Biochemist: The target is a DUF2442 domain-containing protein: MAIFIDPVAVEPRNGYRIWVRYEDGVEGELDLSHLAGEGVFKAWDDRAFFEGVHINEEGGCVSWGCPPGSDMELDVAPDTGYARLLGITRERISAMSDEDEFFAAVEQAQRARKLAVNA

The starting minibinder is: MSKRYLIRKLNRAAQVANIFGDSYPDDPEVSSVAESLKKRIKELKDILRSGALSLEEIDARANAIIDELIDHMEKKEGKRFTKHHILMGI

Folding the sequences together gives this model.
Amino acid sequence: MAIFIDPVAVEPRNGYRIWVRYEDGVEGELDLSHLAGEGVFKAWDDRAFFEGVHINEEGGCVSWGCPPGSDMELDVAPDTGYARLLGITRERISAMSDEDEFFAAVEQAQRARKLAVNA
Amino acid sequence: MSKRYLIRKLNRAAQVANIFGDSYPDDPEVSSVAESLKKRIKELKDILRSGALSLEEIDARANAIIDELIDHMEKKEGKRFTKHHILMGI
């Protein structure tokens, strides 16, 4: 079964980094520079726009709202952010075959974290 | 399956369509497809918010849109995509 978890707080950081906390207490910084400077993400070159990062409550997404001249919100996948904070690399996530593999890896990482925290 | 899950899925699909269209600004077929898919996703989110269709029916239509997006991306880029690769890569 897929694990569905929401971010509860987000803050901008220097560069193309954000800090995110999820509802189970997982938190940390995510570097989004791999997206920066290309296509729709050129909007992040406006520092004030990037610093407007927030949680869109309807979907629990990490969002910046609509760039100037666009009627579409710019957002990033919160599930991927969660997995990365658990130590699952972007490269590994990208190489996975399906959602079952992804959520199994997330469940394993969650279990390992809970055991380490309680030790 | 929840309304929140479906909104998240639709938002991810819309963002991938948006990136696809923006990646090929000189190809009017790509631009046209990307705009059409984004519009259909927006309309589907409105239907979801209204409650006019069941969650299962919304999910089926979302998957159909995602399948069309993948088909267009594969034809344009000459490589295979999976639903997971598309939706989790943002």

How does it sit?

Structural biologist: Its first helix runs along target loops, from Phe4 and Asp6 past Met72 to Phe41. Its second helix pairs with target Glu58 and Asp71, and its fourth rests near target Phe102. All structures and outcomes here are computed predictions, not measurements. Each mutant is compared with the template, the best design so far.

Biochemist: Would ordering R40Q+M88Y give me a better binder?

Structural biologist: No, a predicted equivalent. Binder Tyr88 keeps methionine's contacts with target Asp79, Thr80 and Phe102 and adds a hydrogen bond to Glu99, without evident benefit. Binder position 40 makes no lasting contact.

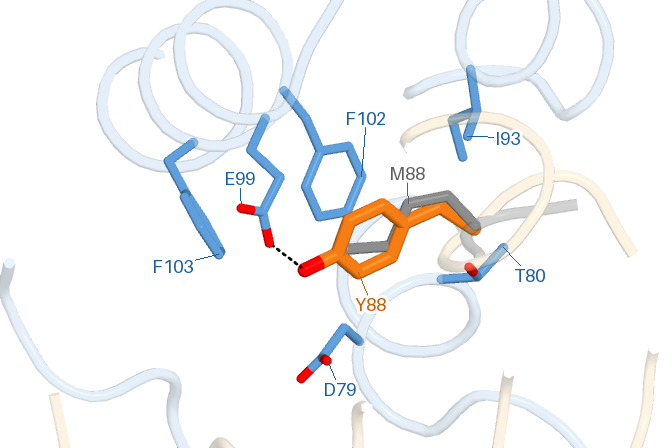
M88Y near target Glu99 and Phe102, with the old side chain gray, the new orange and target residues blue. Each close-up shows one of several predicted models, with close polar atoms joined by dashes; a bond that most other predictions lack is treated as absent in the text.

Biochemist: Say what I58V+M88Y does to the interaction.

Structural biologist: Nothing notable; the modelled interaction holds. Binder Tyr88 again reaches target Glu99, but loses the backbone bond to Thr80. Binder position 58 stays off the interface.

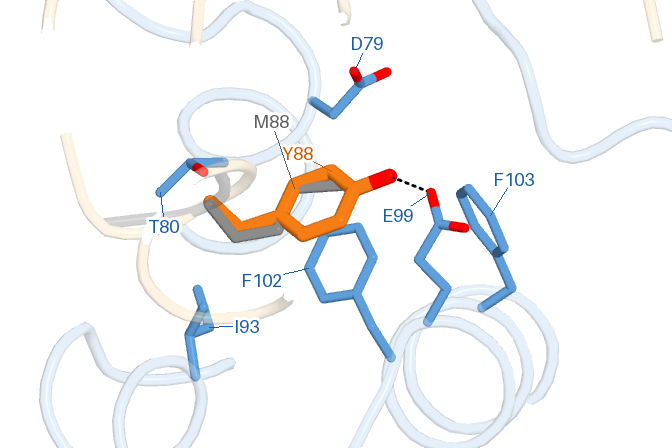
M88Y near target Thr80 and Glu99.

Biochemist: Could Y5I+Q15G+K42R boost binding?

Structural biologist: No, it reduces predicted binding. Binder Ile5 still meets target Phe4, but glycine gives up Gln15's packing on target Leu74 and its bond to the Glu73 backbone. Binder Arg42 drops the salt bridge to target Asp71. Either loss could matter, and glycine may also destabilize the helix.

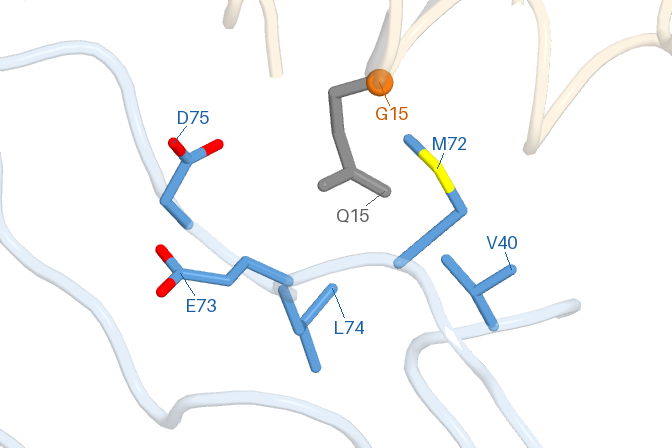
Q15G near target Met72, Glu73 and Leu74.

Biochemist: Does N18S+D22S weaken the interaction?

Structural biologist: No, it is essentially unaffected in the prediction. Binder Ser18 takes over Asp22's hydrogen bond to the backbone of target Val40, while binder Ser22 bonds to target Gly39, apparently an even trade.

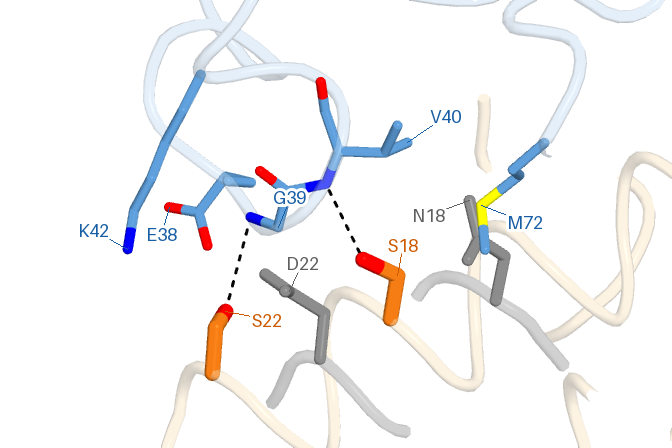
N18S+D22S near target Gly39 and Val40.

Biochemist: Is binding with E68D+M88Y stronger or weaker?

Structural biologist: Stronger, as computed, so this becomes the template. Binder Tyr88 bonds to target Glu99 and extends methionine's packing to Phe103. Binder position 68 has no stable contact, and M88Y brings no gain in the earlier pairings, so neither change alone earns the credit.

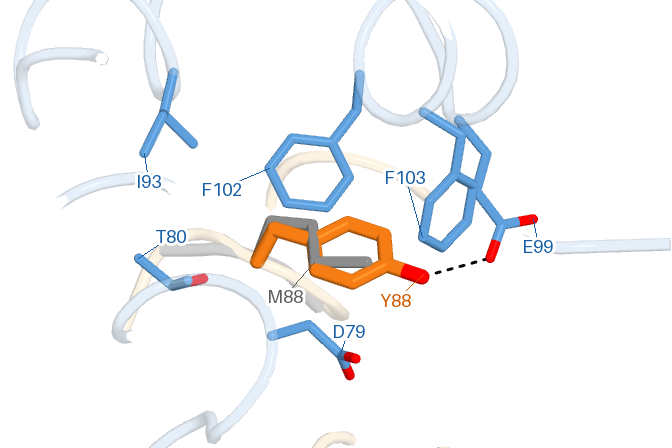
M88Y near target Glu99, Phe102 and Phe103.

Biochemist: Would R4E+A14F+D22S give me a better binder?

Structural biologist: No, a far worse one by prediction, with no reliable placement on the target. Binder Arg4 pairs with target Asp6 in the template, so glutamate may be repelled. Binder Phe14 may crowd target Met72, where alanine fits. D22S is tolerated alongside N18S, but that doesn't clear it here.

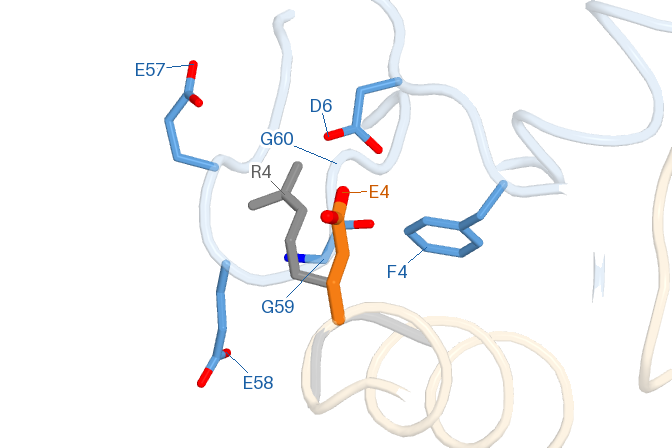
R4E overlaid on the template's pose, near target Phe4 and Asp6.

Biochemist: What does K9M+A14S+K38I do to the interaction?

Structural biologist: It tightens the predicted interaction, and all three changes carry forward. Binder Ile38 replaces lysine against target Met72, plausibly a better nonpolar match, while binder Ser14 only grazes that methionine and Met9 has no steady partner. Binder Asn11 gains a bond to target Asp75. The contributions can't be separated.

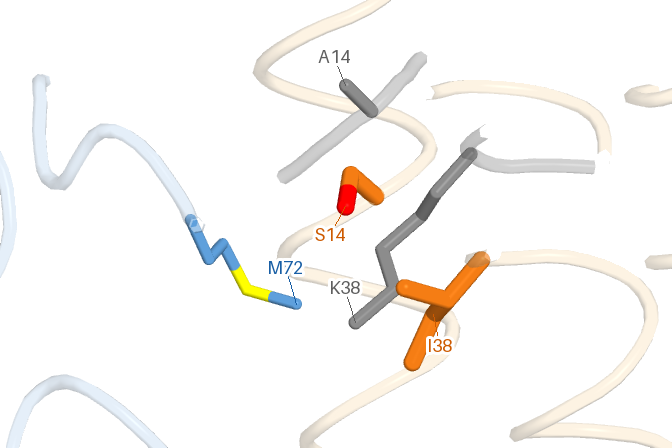
A14S+K38I near target Met72.

Biochemist: Could N11M+Q15N boost affinity?

Structural biologist: No, expected affinity falls. Binder Asn11 and Gln15 both hydrogen-bond to target Asp75, and both replacements lose those bonds. Methionine lacks a donor, and asparagine is probably too short.

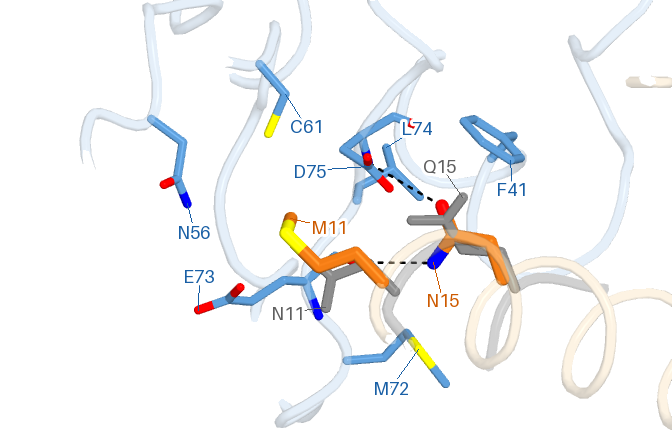
N11M+Q15N near target Glu73 and Asp75.

Biochemist: Does I19Q weaken the interaction?

Structural biologist: Yes, the predicted weakening is large. Binder Ile19 lies against target Glu38 and Phe41; glutamine only brushes that loop, and binder Gln15 loses its hold on target Phe41 too. This lone change suggests the ring needs a hydrophobic partner.

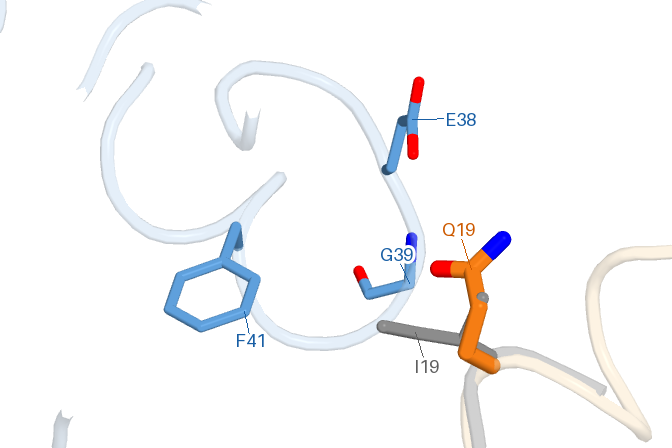
I19Q near target Glu38 and Phe41.

Biochemist: Pick the word for binding with R4S+Y5M: stronger or weaker?

Structural biologist: Weaker, in the model. The binder loses Arg4's salt bridge to target Asp6 and Tyr5's bond to target Glu99. Serine finds the target's Glu58 backbone and methionine its Met1 and Phe4, apparently without compensating.

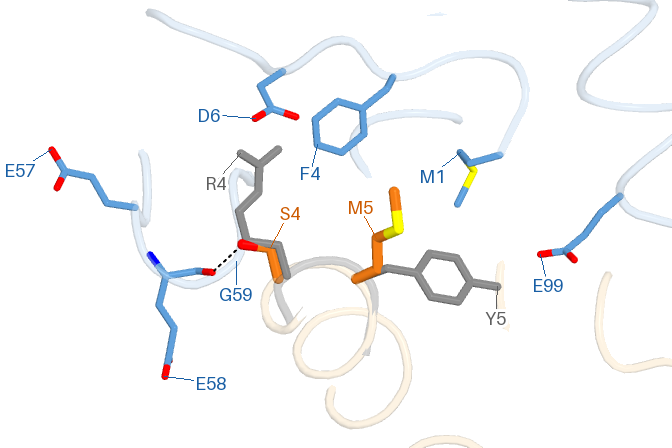
R4S+Y5M near target Phe4, Asp6 and Glu99.

Biochemist: Would ordering R8L+Q15A+I38L get me a better binder?

Structural biologist: No, it is predicted to be much worse. Binder Leu8 still touches target Cys61 and Pro78, but lacks arginine's salt bridge to Asp6 and bonds to the Gly59 and Gly60 backbone. Binder Ala15 loses the bonds to target Glu73 and Asp75, and binder Leu38 leaves target Met72. The lost polar anchors are plausible culprits.

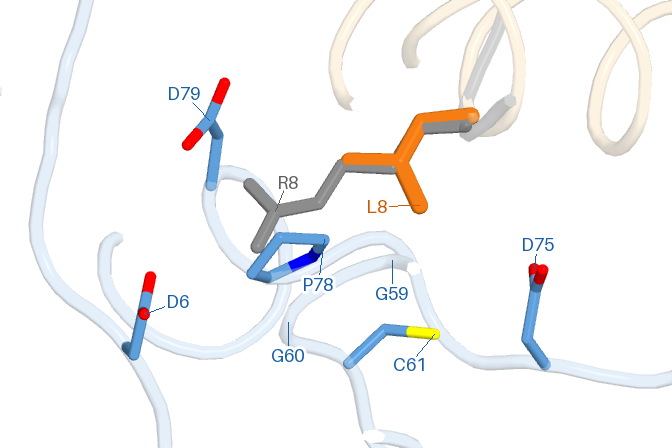
R8L near target Asp6, Gly59 and Pro78.

Biochemist: Say what Y5H+R8K+G89H does.

Structural biologist: It loosens the computed interaction. Binder Lys8 keeps the bridge to target Asp6 but not the backbone bonds, suggesting charge alone is insufficient. However, binder His5 also loses target Glu99, so the cause is uncertain. Binder His89, like glycine, only skims the surface.

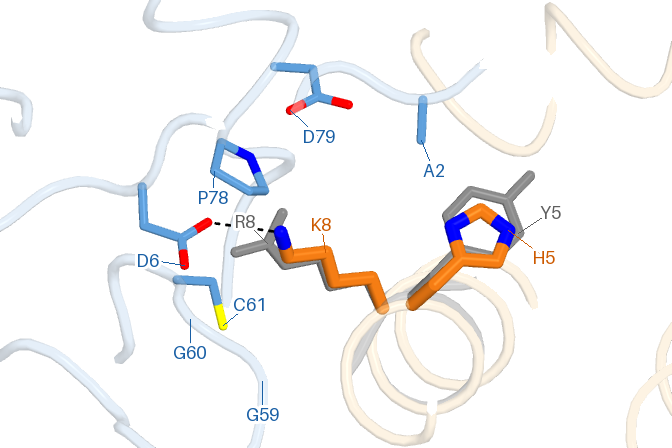
Y5H+R8K near target Ala2, Asp6 and Gly60.

Biochemist: Could H84I boost binding?

Structural biologist: No, predicted binding stays level. Binder Ile84 trades histidine's backbone bond with target Ile93 for packing there, and still meets Met96 and Asp98. That bond seems dispensable.

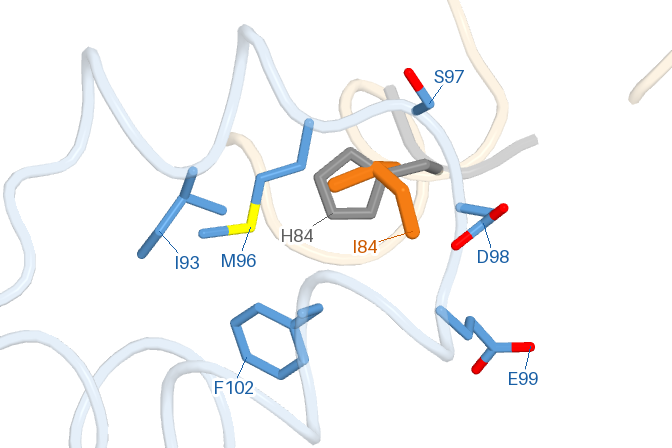
H84I near target Ile93, Met96 and Asp98.

Biochemist: Does I90Y weaken the interaction?

Structural biologist: No, the modelled interaction is essentially unchanged. Either side chain at the binder's tip rests on target Leu35, so the ring seems to add little.

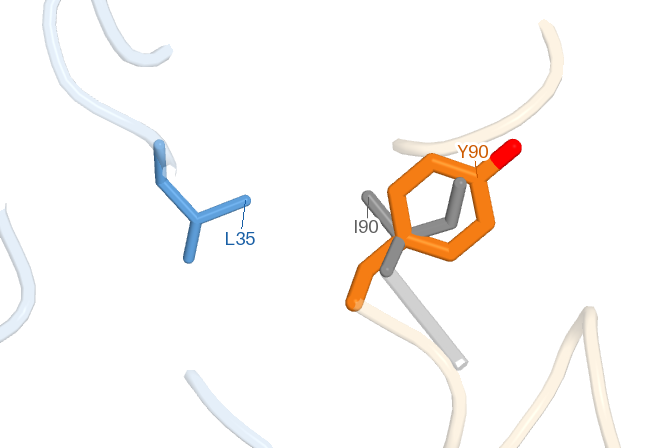
I90Y near target Leu35.

Biochemist: Stronger or weaker with R8S+R12W+Y88G?

Structural biologist: Far weaker, by prediction. Binder Ser8 abandons arginine's network around target Asp6, and binder Gly88 loses target Asp79, Glu99 and Phe102. Binder Trp12 packs against target Leu35 and Ala77, improving on arginine's glancing contacts, but that seemingly can't offset the losses.

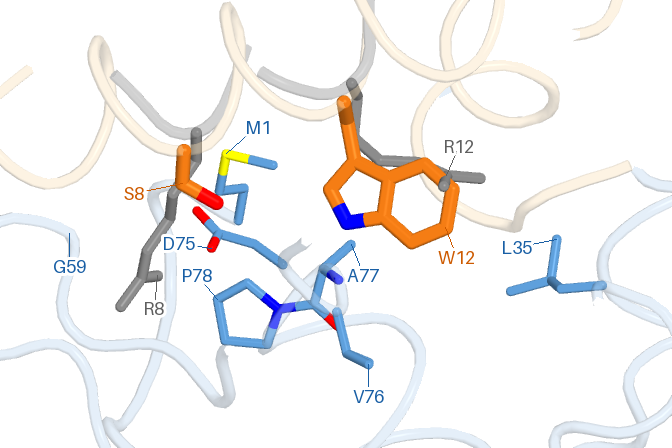
R8S+R12W near target Leu35, Ala77 and Pro78.

Biochemist: Would G89S give me a better binder than I have now?

Structural biologist: Yes, a better one as predicted, and it becomes the template. Binder Ser89 only grazes target His34 and Leu35, as glycine does Ser94. Binder Asp22, Tyr88 and Ile90 gain contacts with target Gly39, Thr80 and Phe41, respectively, but these also appear with Y5H+R8K+G89H, so contacts don't settle the cause. Serine may restrain the tail.

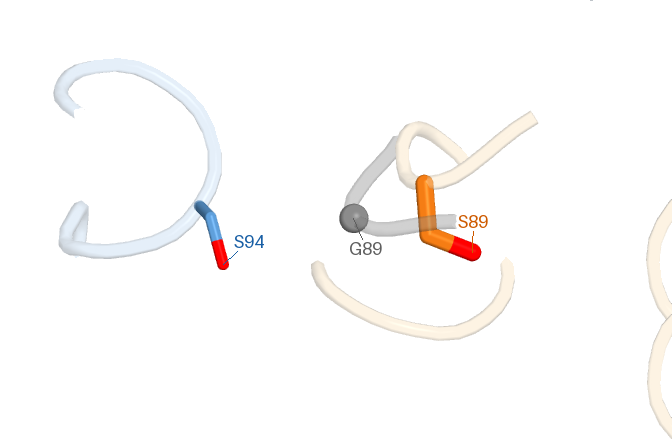
G89S near target Ser94.

Biochemist: Which design is best overall?

Structural biologist: The one carrying K9M+A14S+K38I+E68D+M88Y+G89S, predicted to bind far better than the start, with a confidently modelled interface: MSKRYLIRMLNRASQVANIFGDSYPDDPEVSSVAESLIKRIKELKDILRSGALSLEEIDARANAIIDDLIDHMEKKEGKRFTKHHILYSI

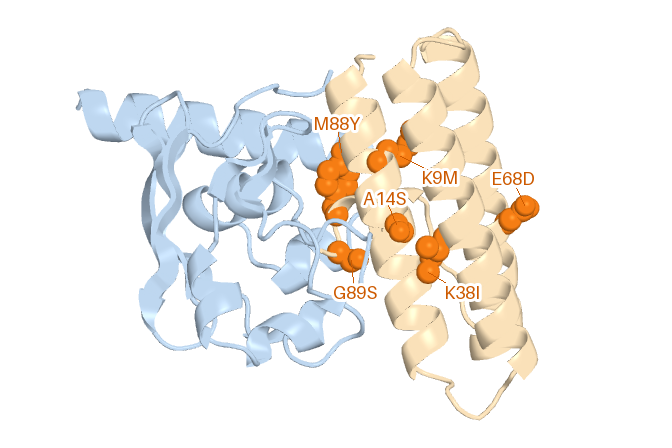
The final complex, with the target pale blue, the binder pale orange and changed side chains as orange spheres.

Biochemist: What does this target want from a binder?

Structural biologist: The predictions favor a first helix with arginines at 4 and 8 for target Asp6, Arg8 also bonding to the target backbone. They favor binder Asn11 and Gln15 as donors to target Asp75, and hydrophobic Ile19 against target Phe41. Binder Ile38 on target Met72 and tyrosines at 5 and 88 by target Glu99 also fit, though most of this evidence comes from combined changes. Serine beats glycine at binder position 89, while 84 and 90 tolerate the swaps tried. Avoid making position 19 polar, removing those arginines, or shortening Gln15.